# Shaping a minibinder against a Spo0A homolog

The target is a homolog of stage 0 sporulation protein A (Spo0A) from Peptococcaceae, and its sequence may represent just one domain of the protein.

Target sequence: MARIAIVEDFPAIRELYKYALEPMQAVIQDYPTGSEAIKQLPDFGPDLLILDHRLPDMTGNAIIEHLPQIQSIPIIVISGYLDPEILPRYESLGVSKILAKPIDLALLLEQVSQLLNSAAPS

The site spans the helical surface around target Ala12, Leu16 and Tyr19, a second helix bearing Leu105, and nearby loops that carry Phe10 and Pro102. A 79-residue minibinder lays its β-strands across this surface.

Starting binder: RISRISSGGLEIITLTITADDGKTYTFYIVIRDGQINVFIFADDPEFADFMEEILEENPDVDYEILRDDDAALVHIYFN

A model of the two together, with the target as the first chain:
């Protein structure tokens, strides 16, 4: 059973992502801040990370920089604003996909499914 | 443009409307076990003020509005 982590500060958006991902039948854990995510992600051990770029306490790249081992799993970054400087930063950190808000939930589900199948073929 | 996710007792309908001026309004209609939640992401910062005026006069719904410089997010809870 896949383990999916979501880092997003708005409860309504976290709720929306969880609804969209229900067909995966995954274990989903969400975190409202970057600090909460850094603290708890190692113990959760996710197979895929969905990460908002703009969080109340930090930007999403800081989470990856604090937890370099997370680069071994697929990471989807979601942002309403993608500064041209940010795209190369996430690419250098090995992020699998960058999606813009407002997110197409069917596309999100498709990308999550594809990345989990690619990362852990059985 | 319309898309749909269906699984068990969950339905999610996504509708994106592009106005003549190029602004977009994305509606996520989530139906779970008969309960309806509507999420609206608008590429229009004035949309939040417009929706707040309408929603604050309607006692049958609860709502949450978040504003950004370029956008608004409106979440409507139908009871």
């Amino acid at each position: 059973m896949a383990r999916i982590a979501i880092v997003e500060d708005f409860p309504a958006i976290r709720e929306l992502y969880k609804y969209a991902l229900e067909p995966m039948q995954a274990v989903i854990q969400d975190y409202p801040t970057g600090s909460e995510a850094i603290k708890q992600l190692p113990d959760f051990g996710p197979d895929l990370l969905i990460l908002d770029h703009r969080l109340p306490d930090m930007t999403g790249n800081a989470i990856i920089e604090h937890l370099p081992q997370i680069q071994s799993i697929p990471i989807i970054v979601i942002s309403g604003y993608l500064d041209p400087e940010i795209l190369p930063r996430y690419e250098s950190l090995g992020v699998s996909k960058i999606l813009a808000k407002p997110i197409d939930l069917a596309l999100l589900l498709e990308q999550v499914s594809q990345l989990l199948n690619s990362a852990a073929p059985s | 443009r319309i898309s749909r996710i269906s699984s068990g007792g969950l339905e999610i309908i996504t509708l994106t409307i592009t106005a003549d001026d190029g602004k977009t309004y994305t509606f996520y209609i989530v139906i779970r076990d008969g309960q309806i939640n509507v999420f609206i992401f608008a590429d229009d910062p004035e949309f939040a003020d417009f929706m707040e005026e309408i929603l604050e006069e309607n006692p049958d719904v609860d709502y949450e509005i978040l504003r950004d410089d370029d956008a608004a997010l409106v979440h409507i809870y139908f009871n």

All structures and outcomes here come from computation, and none reflects a measured affinity. Each step is compared with the working design, the best so far. Mutated residues belong to the binder, and the residues they contact belong to the target.

## Step 1: Arg32→Tyr, Leu73→Pro

Arg32 lies against target Tyr19 and forms a salt bridge with Glu22, while Leu73 touches Ile13. The variant ranks worse and is dropped. It has no reliable modelled pose, but tyrosine cannot keep the charge pair, and proline probably disturbs its strand.

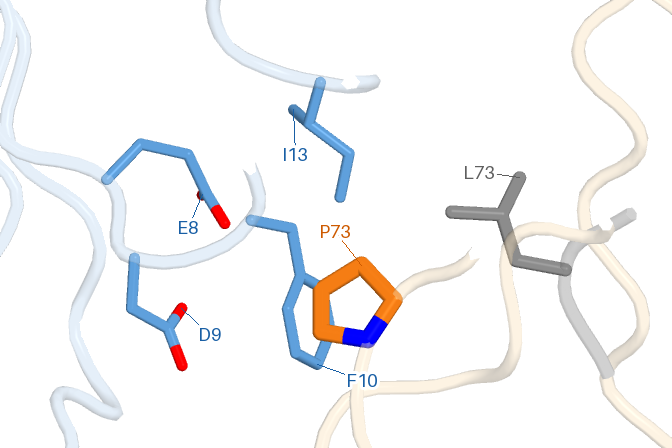
Leu73→Pro near target Phe10 and Ile13, overlaid on the earlier pose, with the old side chain gray, the new one orange and the target blue. Dashes in these pictures mark polar contacts in a single prediction; the description keeps to bonds found in a majority of the models.

## Step 2: Leu66→Asn

Leu66, in the fifth strand, rests on target Phe10. Its replacement is predicted to strengthen binding and enters the working design. Asn66 keeps that contact and adds a hydrogen bond to the backbone of Ala12, while binder Asp68 and Leu73 also reach Phe10. The amide likely helps by satisfying a backbone group that leucine cannot.

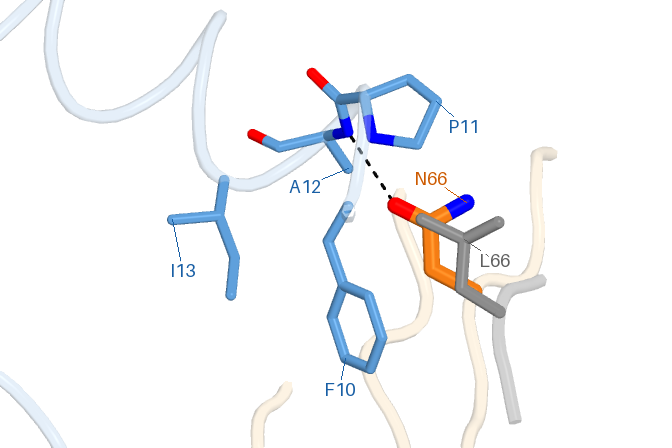
Leu66→Asn beside target Phe10 and Ala12, with the old binder overlaid on the new pose.

## Step 3: Ser3→Thr

Ser3, in the first strand, only grazes target Asp104. The mutation is predicted to be neutral, so serine stays. Threonine is equally peripheral, and its extra methyl group apparently finds little to do.

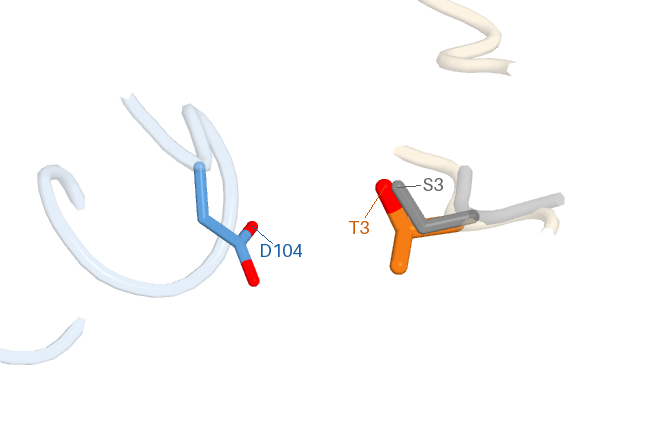
Ser3→Thr near target Asp104.

## Step 4: Tyr28→Phe, Phe39→Gly, Phe41→Trp

Tyr28 contacts target Leu16 and Leu105 and hydrogen-bonds to the Ile103 backbone. Phe39 covers Ala12, Glu15, Leu16 and Tyr19, and Phe41 meets Pro102. This combination ranks far worse and is discarded. No credible pose emerges. The lost hydroxyl, the cavity left by glycine and the bulk of tryptophan could each contribute.

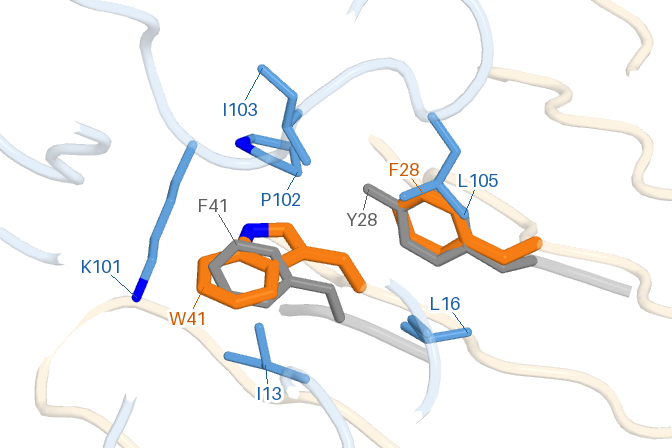
Tyr28→Phe and Phe41→Trp around target Leu16, Pro102, Ile103 and Leu105.

## Step 5: Ile5→Leu, Arg67→Glu, Leu73→Val

Ile5 sits among target Ala20, Leu105, Ala106 and Leu109. Arg67 skims Phe10, and Leu73 touches Phe10, Ala12 and Ile13. The ranking is essentially unchanged, and the working design stands. Leu5 loses only Ala20, Val73 keeps the same partners and Glu67 remains marginal, suggesting that these hydrophobic patches tolerate modest changes of shape.

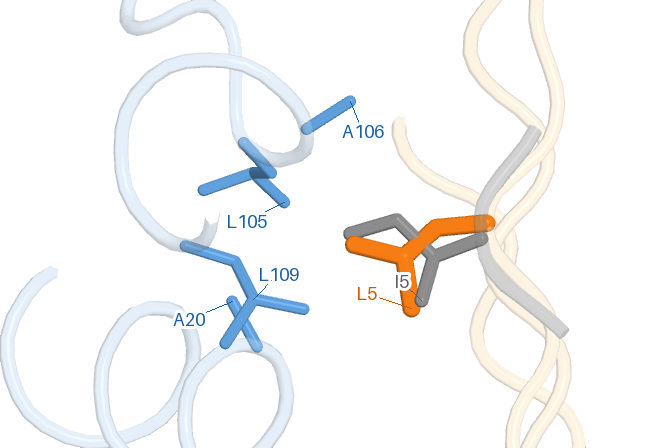
Ile5→Leu among target Ala20, Leu105, Ala106 and Leu109.

## Step 6: Arg1→Gln, Leu10→Phe, Thr26→Leu, Glu64→Lys

Arg1 brushes target Asp104, Leu10 lies on Tyr19 and Glu22, Thr26 meets Pro102, and Glu64 sits near the like-charged Glu15. Together the mutations are predicted to be strongly deleterious, and none is kept. Lysine might relieve the repulsion and larger side chains at 10 and 26 might crowd the target, but without a dependable pose the cause stays open.

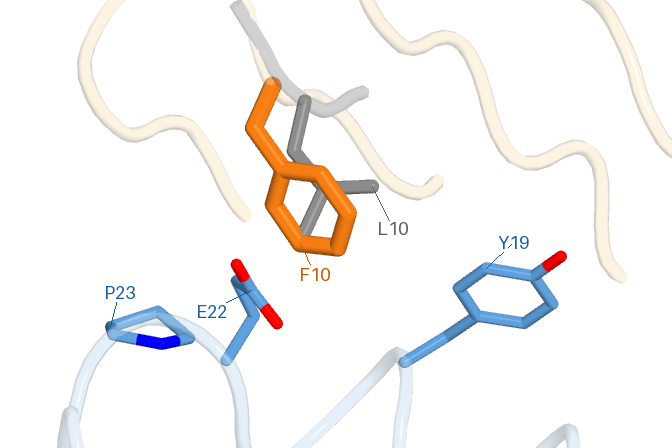
Leu10→Phe near target Tyr19, Glu22 and Pro23.

## Step 7: Leu10→Tyr, Val30→Tyr, Phe39→Leu

Leu10, Val30 and Phe39 all touch target Tyr19, with Leu10 also reaching Glu22 and Phe39 extending to Ala12, Glu15 and Leu16. The variant ranks worse and is set aside. Tyr30 gains Leu16, but Tyr10 loses Glu22, and Leu39 retains only Ala12 and Leu16. Binder Arg32 switches from Glu22 to Glu15, and Asn66 loses its hydrogen bond. Redistributing bulk seems to unsettle the fit along this helix.

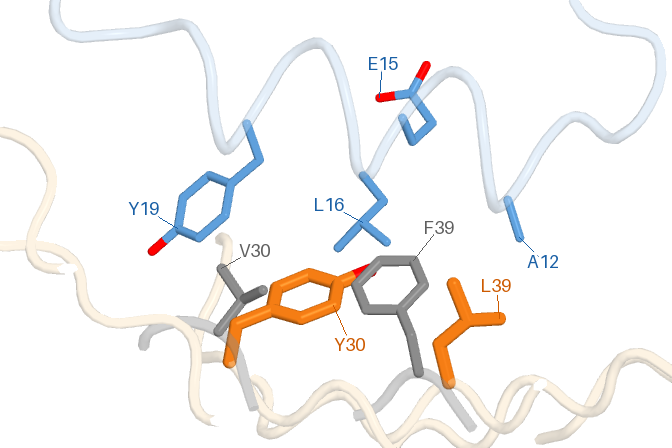
Phe39→Leu and Val30→Tyr against target Ala12, Glu15, Leu16 and Tyr19.

## Step 8: Ala71→Glu, Leu73→Ile

Ala71, in a loop, scarcely reaches target Phe10, while Leu73 contacts Phe10, Ala12 and Ile13. The pair is predicted to be beneficial, and both are carried forward. Glu71 settles against Phe10 and forms a salt bridge with Lys101, while Ile73 keeps leucine's partners. The charge pair is the likelier cause, although isoleucine's preference for strands may help.

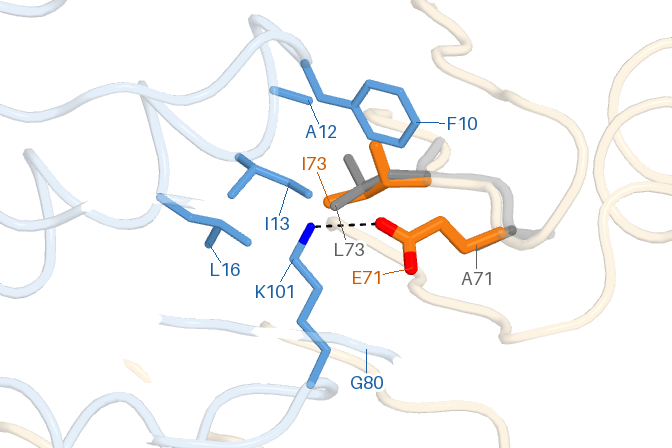
Leu73→Ile and Ala71→Glu near target Phe10, Ile13 and Lys101.

## Step 9: Leu10→Asn, Arg32→Lys

Both Leu10 and Arg32 lie against target Tyr19 and Glu22, with Arg32 supplying the salt bridge. The variant ranks about level and is not adopted. Asn10 trades packing for a hydrogen bond to Glu22, and Lys32 preserves the bridge, so this edge appears to accept either exchange.

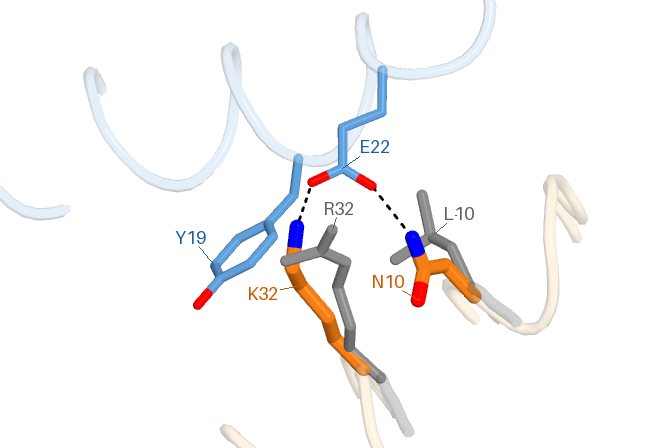
Arg32→Lys and Leu10→Asn beside target Tyr19 and Glu22.

## Step 10: Asn37→His, Asp43→Lys, Asp70→Glu

Asn37 grazes target Tyr19, Asp43 has no stable partner, and Asp70 pairs with Arg54. The result ranks better and becomes the working design. His37 remains marginal, but Lys43 hydrogen-bonds to the Gly80 and Lys101 backbones and lies against Gly80 and Tyr81. Glu70 keeps the bridge while packing against Arg54 and Tyr81, and binder Asp69 also pairs with Arg54. Longer loop side chains plausibly extend the interface.

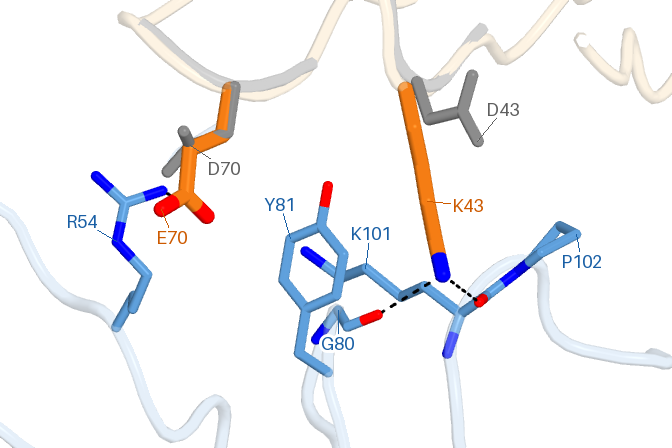
Asp70→Glu and Asp43→Lys among target Arg54, Gly80, Tyr81 and Lys101.

## Step 11: Arg32→Lys, Phe41→Tyr, His75→Tyr, Phe78→Pro

Arg32 pairs with target Glu22, Phe41 rests on Lys101 and Pro102, His75 skirts Ala12 and Glu15, and Phe78 makes no lasting contact. These mutations are predicted to strengthen binding, and all are retained. Lys32 and Tyr41 preserve the old contacts, Pro78 stays clear, and Tyr75 packs against Ala12. Binder His37 now hydrogen-bonds to Tyr19, and Glu64 no longer crowds Glu15. These gains may outweigh a new repulsion between binder Glu71 and target Asp52.

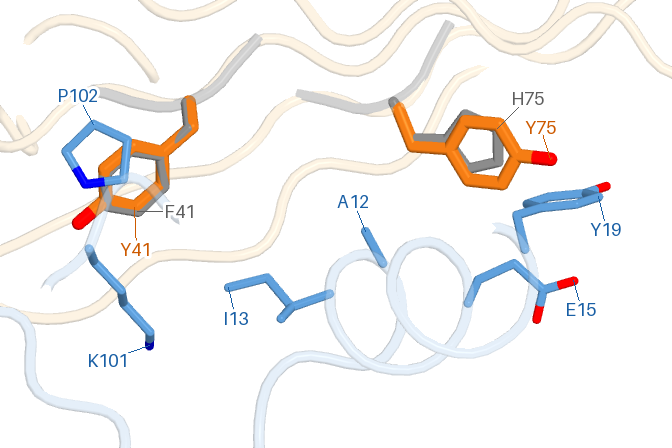
Phe41→Tyr and His75→Tyr near target Ala12, Lys101 and Pro102.

## Step 12: Ser7→Asp, Lys32→Tyr, His37→Phe, Tyr75→Arg

Ser7 touches target Pro23, Lys32 pairs with Glu22, His37 hydrogen-bonds to Tyr19, and Tyr75 covers Ala12. The set is predicted to be deleterious and is dropped. Asp7 still meets Pro23, but Tyr32 and Phe37 offer only packing in place of the salt bridge and hydrogen bond. Arg75 shifts to Glu15 and bonds to Tyr19, apparently without making up the loss.

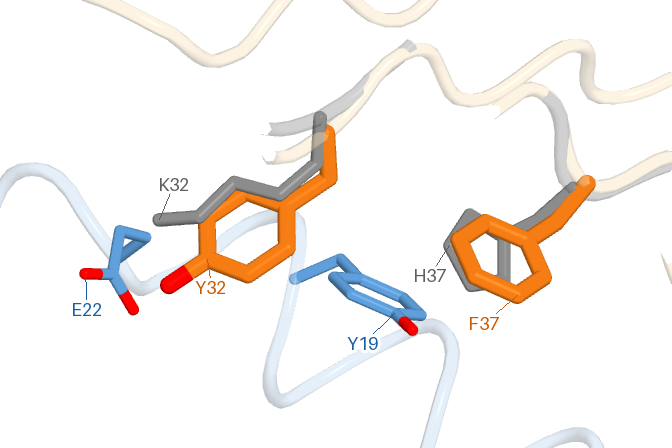
Lys32→Tyr and His37→Phe beside target Tyr19 and Glu22.

## Step 13: Leu10→Phe, Glu70→Asp

Leu10 contacts target Tyr19 and Glu22, while Glu70 pairs with Arg54 and touches Tyr81. The variant ranks worse, leaving the working design intact. Phe10 of the binder keeps leucine's partners. Asp70 retains its bridge and gains a backbone hydrogen bond to Tyr81, but binder Asp68 and Asp69 lose their bridges to Arg54. The shorter acid may reposition the loop, though the added ring could also be responsible.

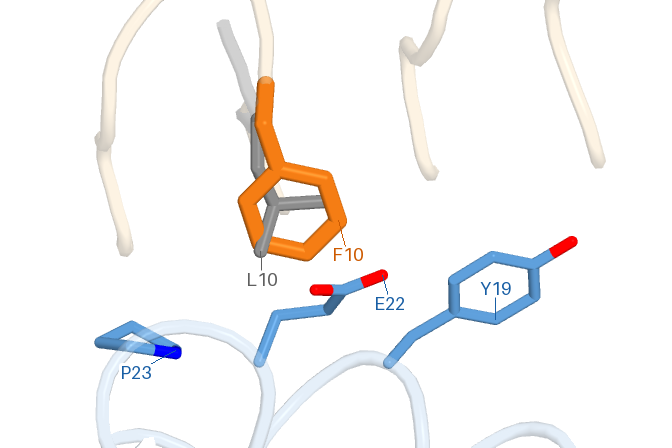
Leu10→Phe against target Tyr19, Glu22 and Pro23.

## Step 14: Lys43→Asp, Glu70→Asp, Ile73→Leu

Lys43 bonds to the target backbone at Gly80 and Lys101, Glu70 engages Arg54 and Tyr81, and Ile73 touches Phe10, Ala12 and Ile13. Restoring the starting residues is predicted to weaken binding, so the reversions are not kept. Asp43 has no stable partner, Asp70 keeps only its bridge, and Leu73 loses Phe10. Binder Asp68 and Asp69 again release Arg54, supporting the idea that length matters at position 70.

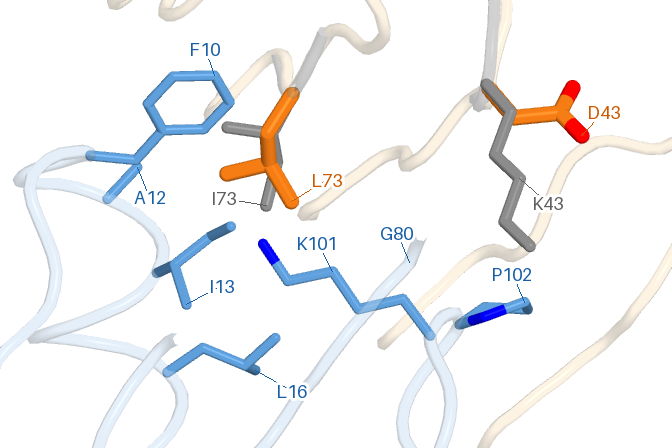
Ile73→Leu and Lys43→Asp near target Phe10, Ile13, Gly80 and Lys101.

## Step 15: Leu10→Phe, Phe39→Ala

Leu10 lies on target Tyr19 and Glu22, and Phe39 spans Ala12, Glu15, Leu16 and Tyr19. This pair ranks worse and is discarded. Ala39 reaches only Leu16, the new ring at position 10 leaves Tyr19 for Pro23, and binder His37 loses its hydrogen bond. Uncovering Tyr19 is a plausible cost.

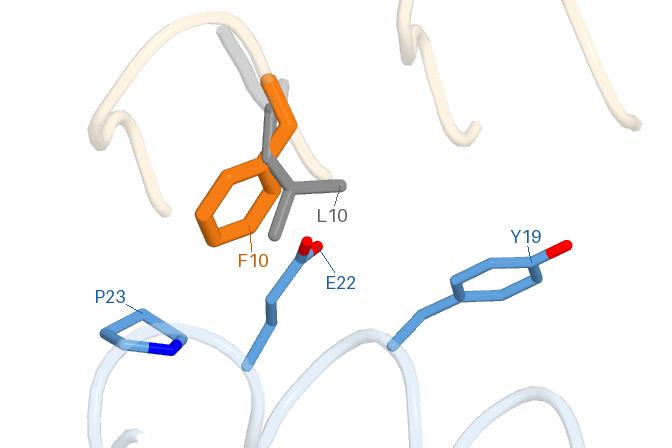
Leu10→Phe alongside target Tyr19, Glu22 and Pro23.

## Step 16: Ser3→Asn, Phe39→Met, Glu64→Phe

Ser3 barely reaches target Asp104 and Glu64 skims Pro11 and Ala12, whereas Phe39 lies broadly over the helix around Leu16. The variant ranks far worse and goes no further. Its pose is too uncertain to interpret, but flexible methionine may be a poor substitute for a flat ring, and Phe64 could add crowding.

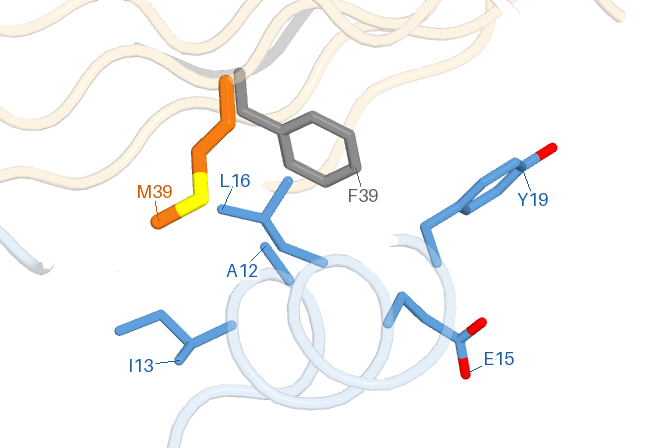
Phe39→Met facing target Ala12, Glu15, Leu16 and Tyr19.

## Step 17: Ile73→Val

Ile73, in the sixth strand, contacts target Phe10, Ala12 and Ile13. Shortening it is predicted to be neutral, and isoleucine remains. Valine reaches the same residues, so the extra carbon seems dispensable.

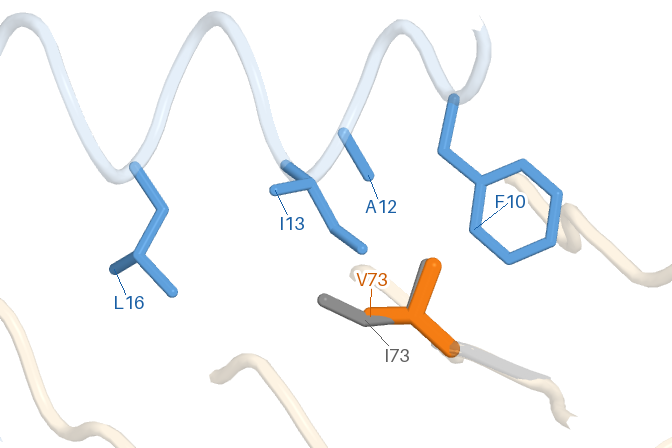
Ile73→Val beside target Phe10, Ala12 and Ile13.

## Step 18: Arg1→Ser, Leu15→Phe, Tyr77→Ile

Arg1 and Tyr77 lie in loops and Leu15 in the second strand, none in steady contact with the target. The variant ranks better and becomes the working design. The new residues make no steady contact either, so the interface does not explain the gain. An effect on the binder's own fold is possible.

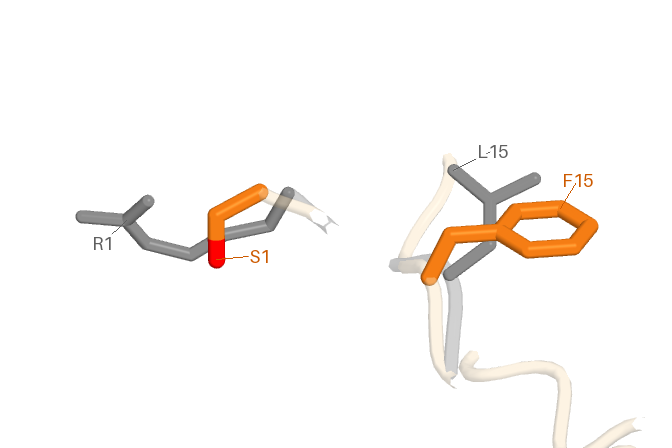
Arg1→Ser and Leu15→Phe, with no target residue close enough to show.

## The resulting design

The best design overall combines steps 2, 8, 10, 11 and 18. It ranks far better than the start, and its interface is predicted with confidence.

Final binder: SISRISSGGLEIITFTITADDGKTYTFYIVIKDGQIHVFIYAKDPEFADFMEEILEENPDVDYEINRDDEEAIVYIIPN

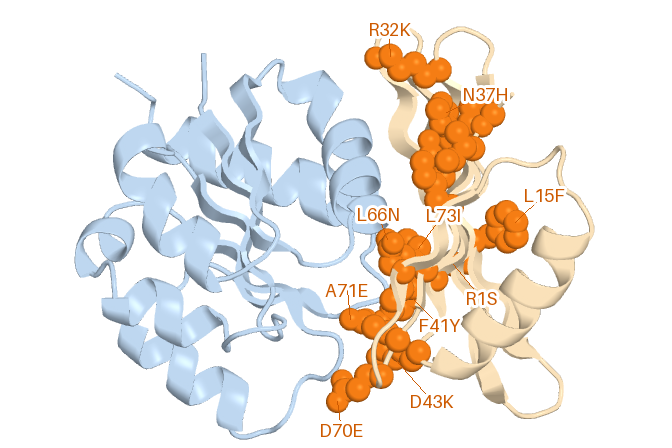
The final complex, with the target pale blue, the binder pale orange and side chains that differ from the start as orange spheres.

## What the target wants from a binder

The predictions favor a hydrophobic strand surface bordered by polar anchors. Binder Phe39 covers target Leu16 and Tyr19, Tyr28 combines packing with a bond to the Ile103 backbone, and Phe or Tyr at 41 meets Pro102. Aliphatic residues suit position 5, against target Leu105 and Leu109, and position 73, where Ile or Val meets Phe10 and Ile13.

Around the rim, they favor Asn66 for the target's Ala12 backbone, Lys43 for the Gly80 and Lys101 backbones, His37 for Tyr19, and Arg or Lys at 32 for Glu22. An acidic loop from 68 to 71, with glutamate at 70 and 71, complements target Arg54 and Lys101.

The changes to avoid are replacing Phe39, placing aromatic rings at 10 or 32, shortening Glu70 and putting proline at 73. Each appears only in lower-ranking variants, but always alongside other mutations, so its individual cost remains an inference.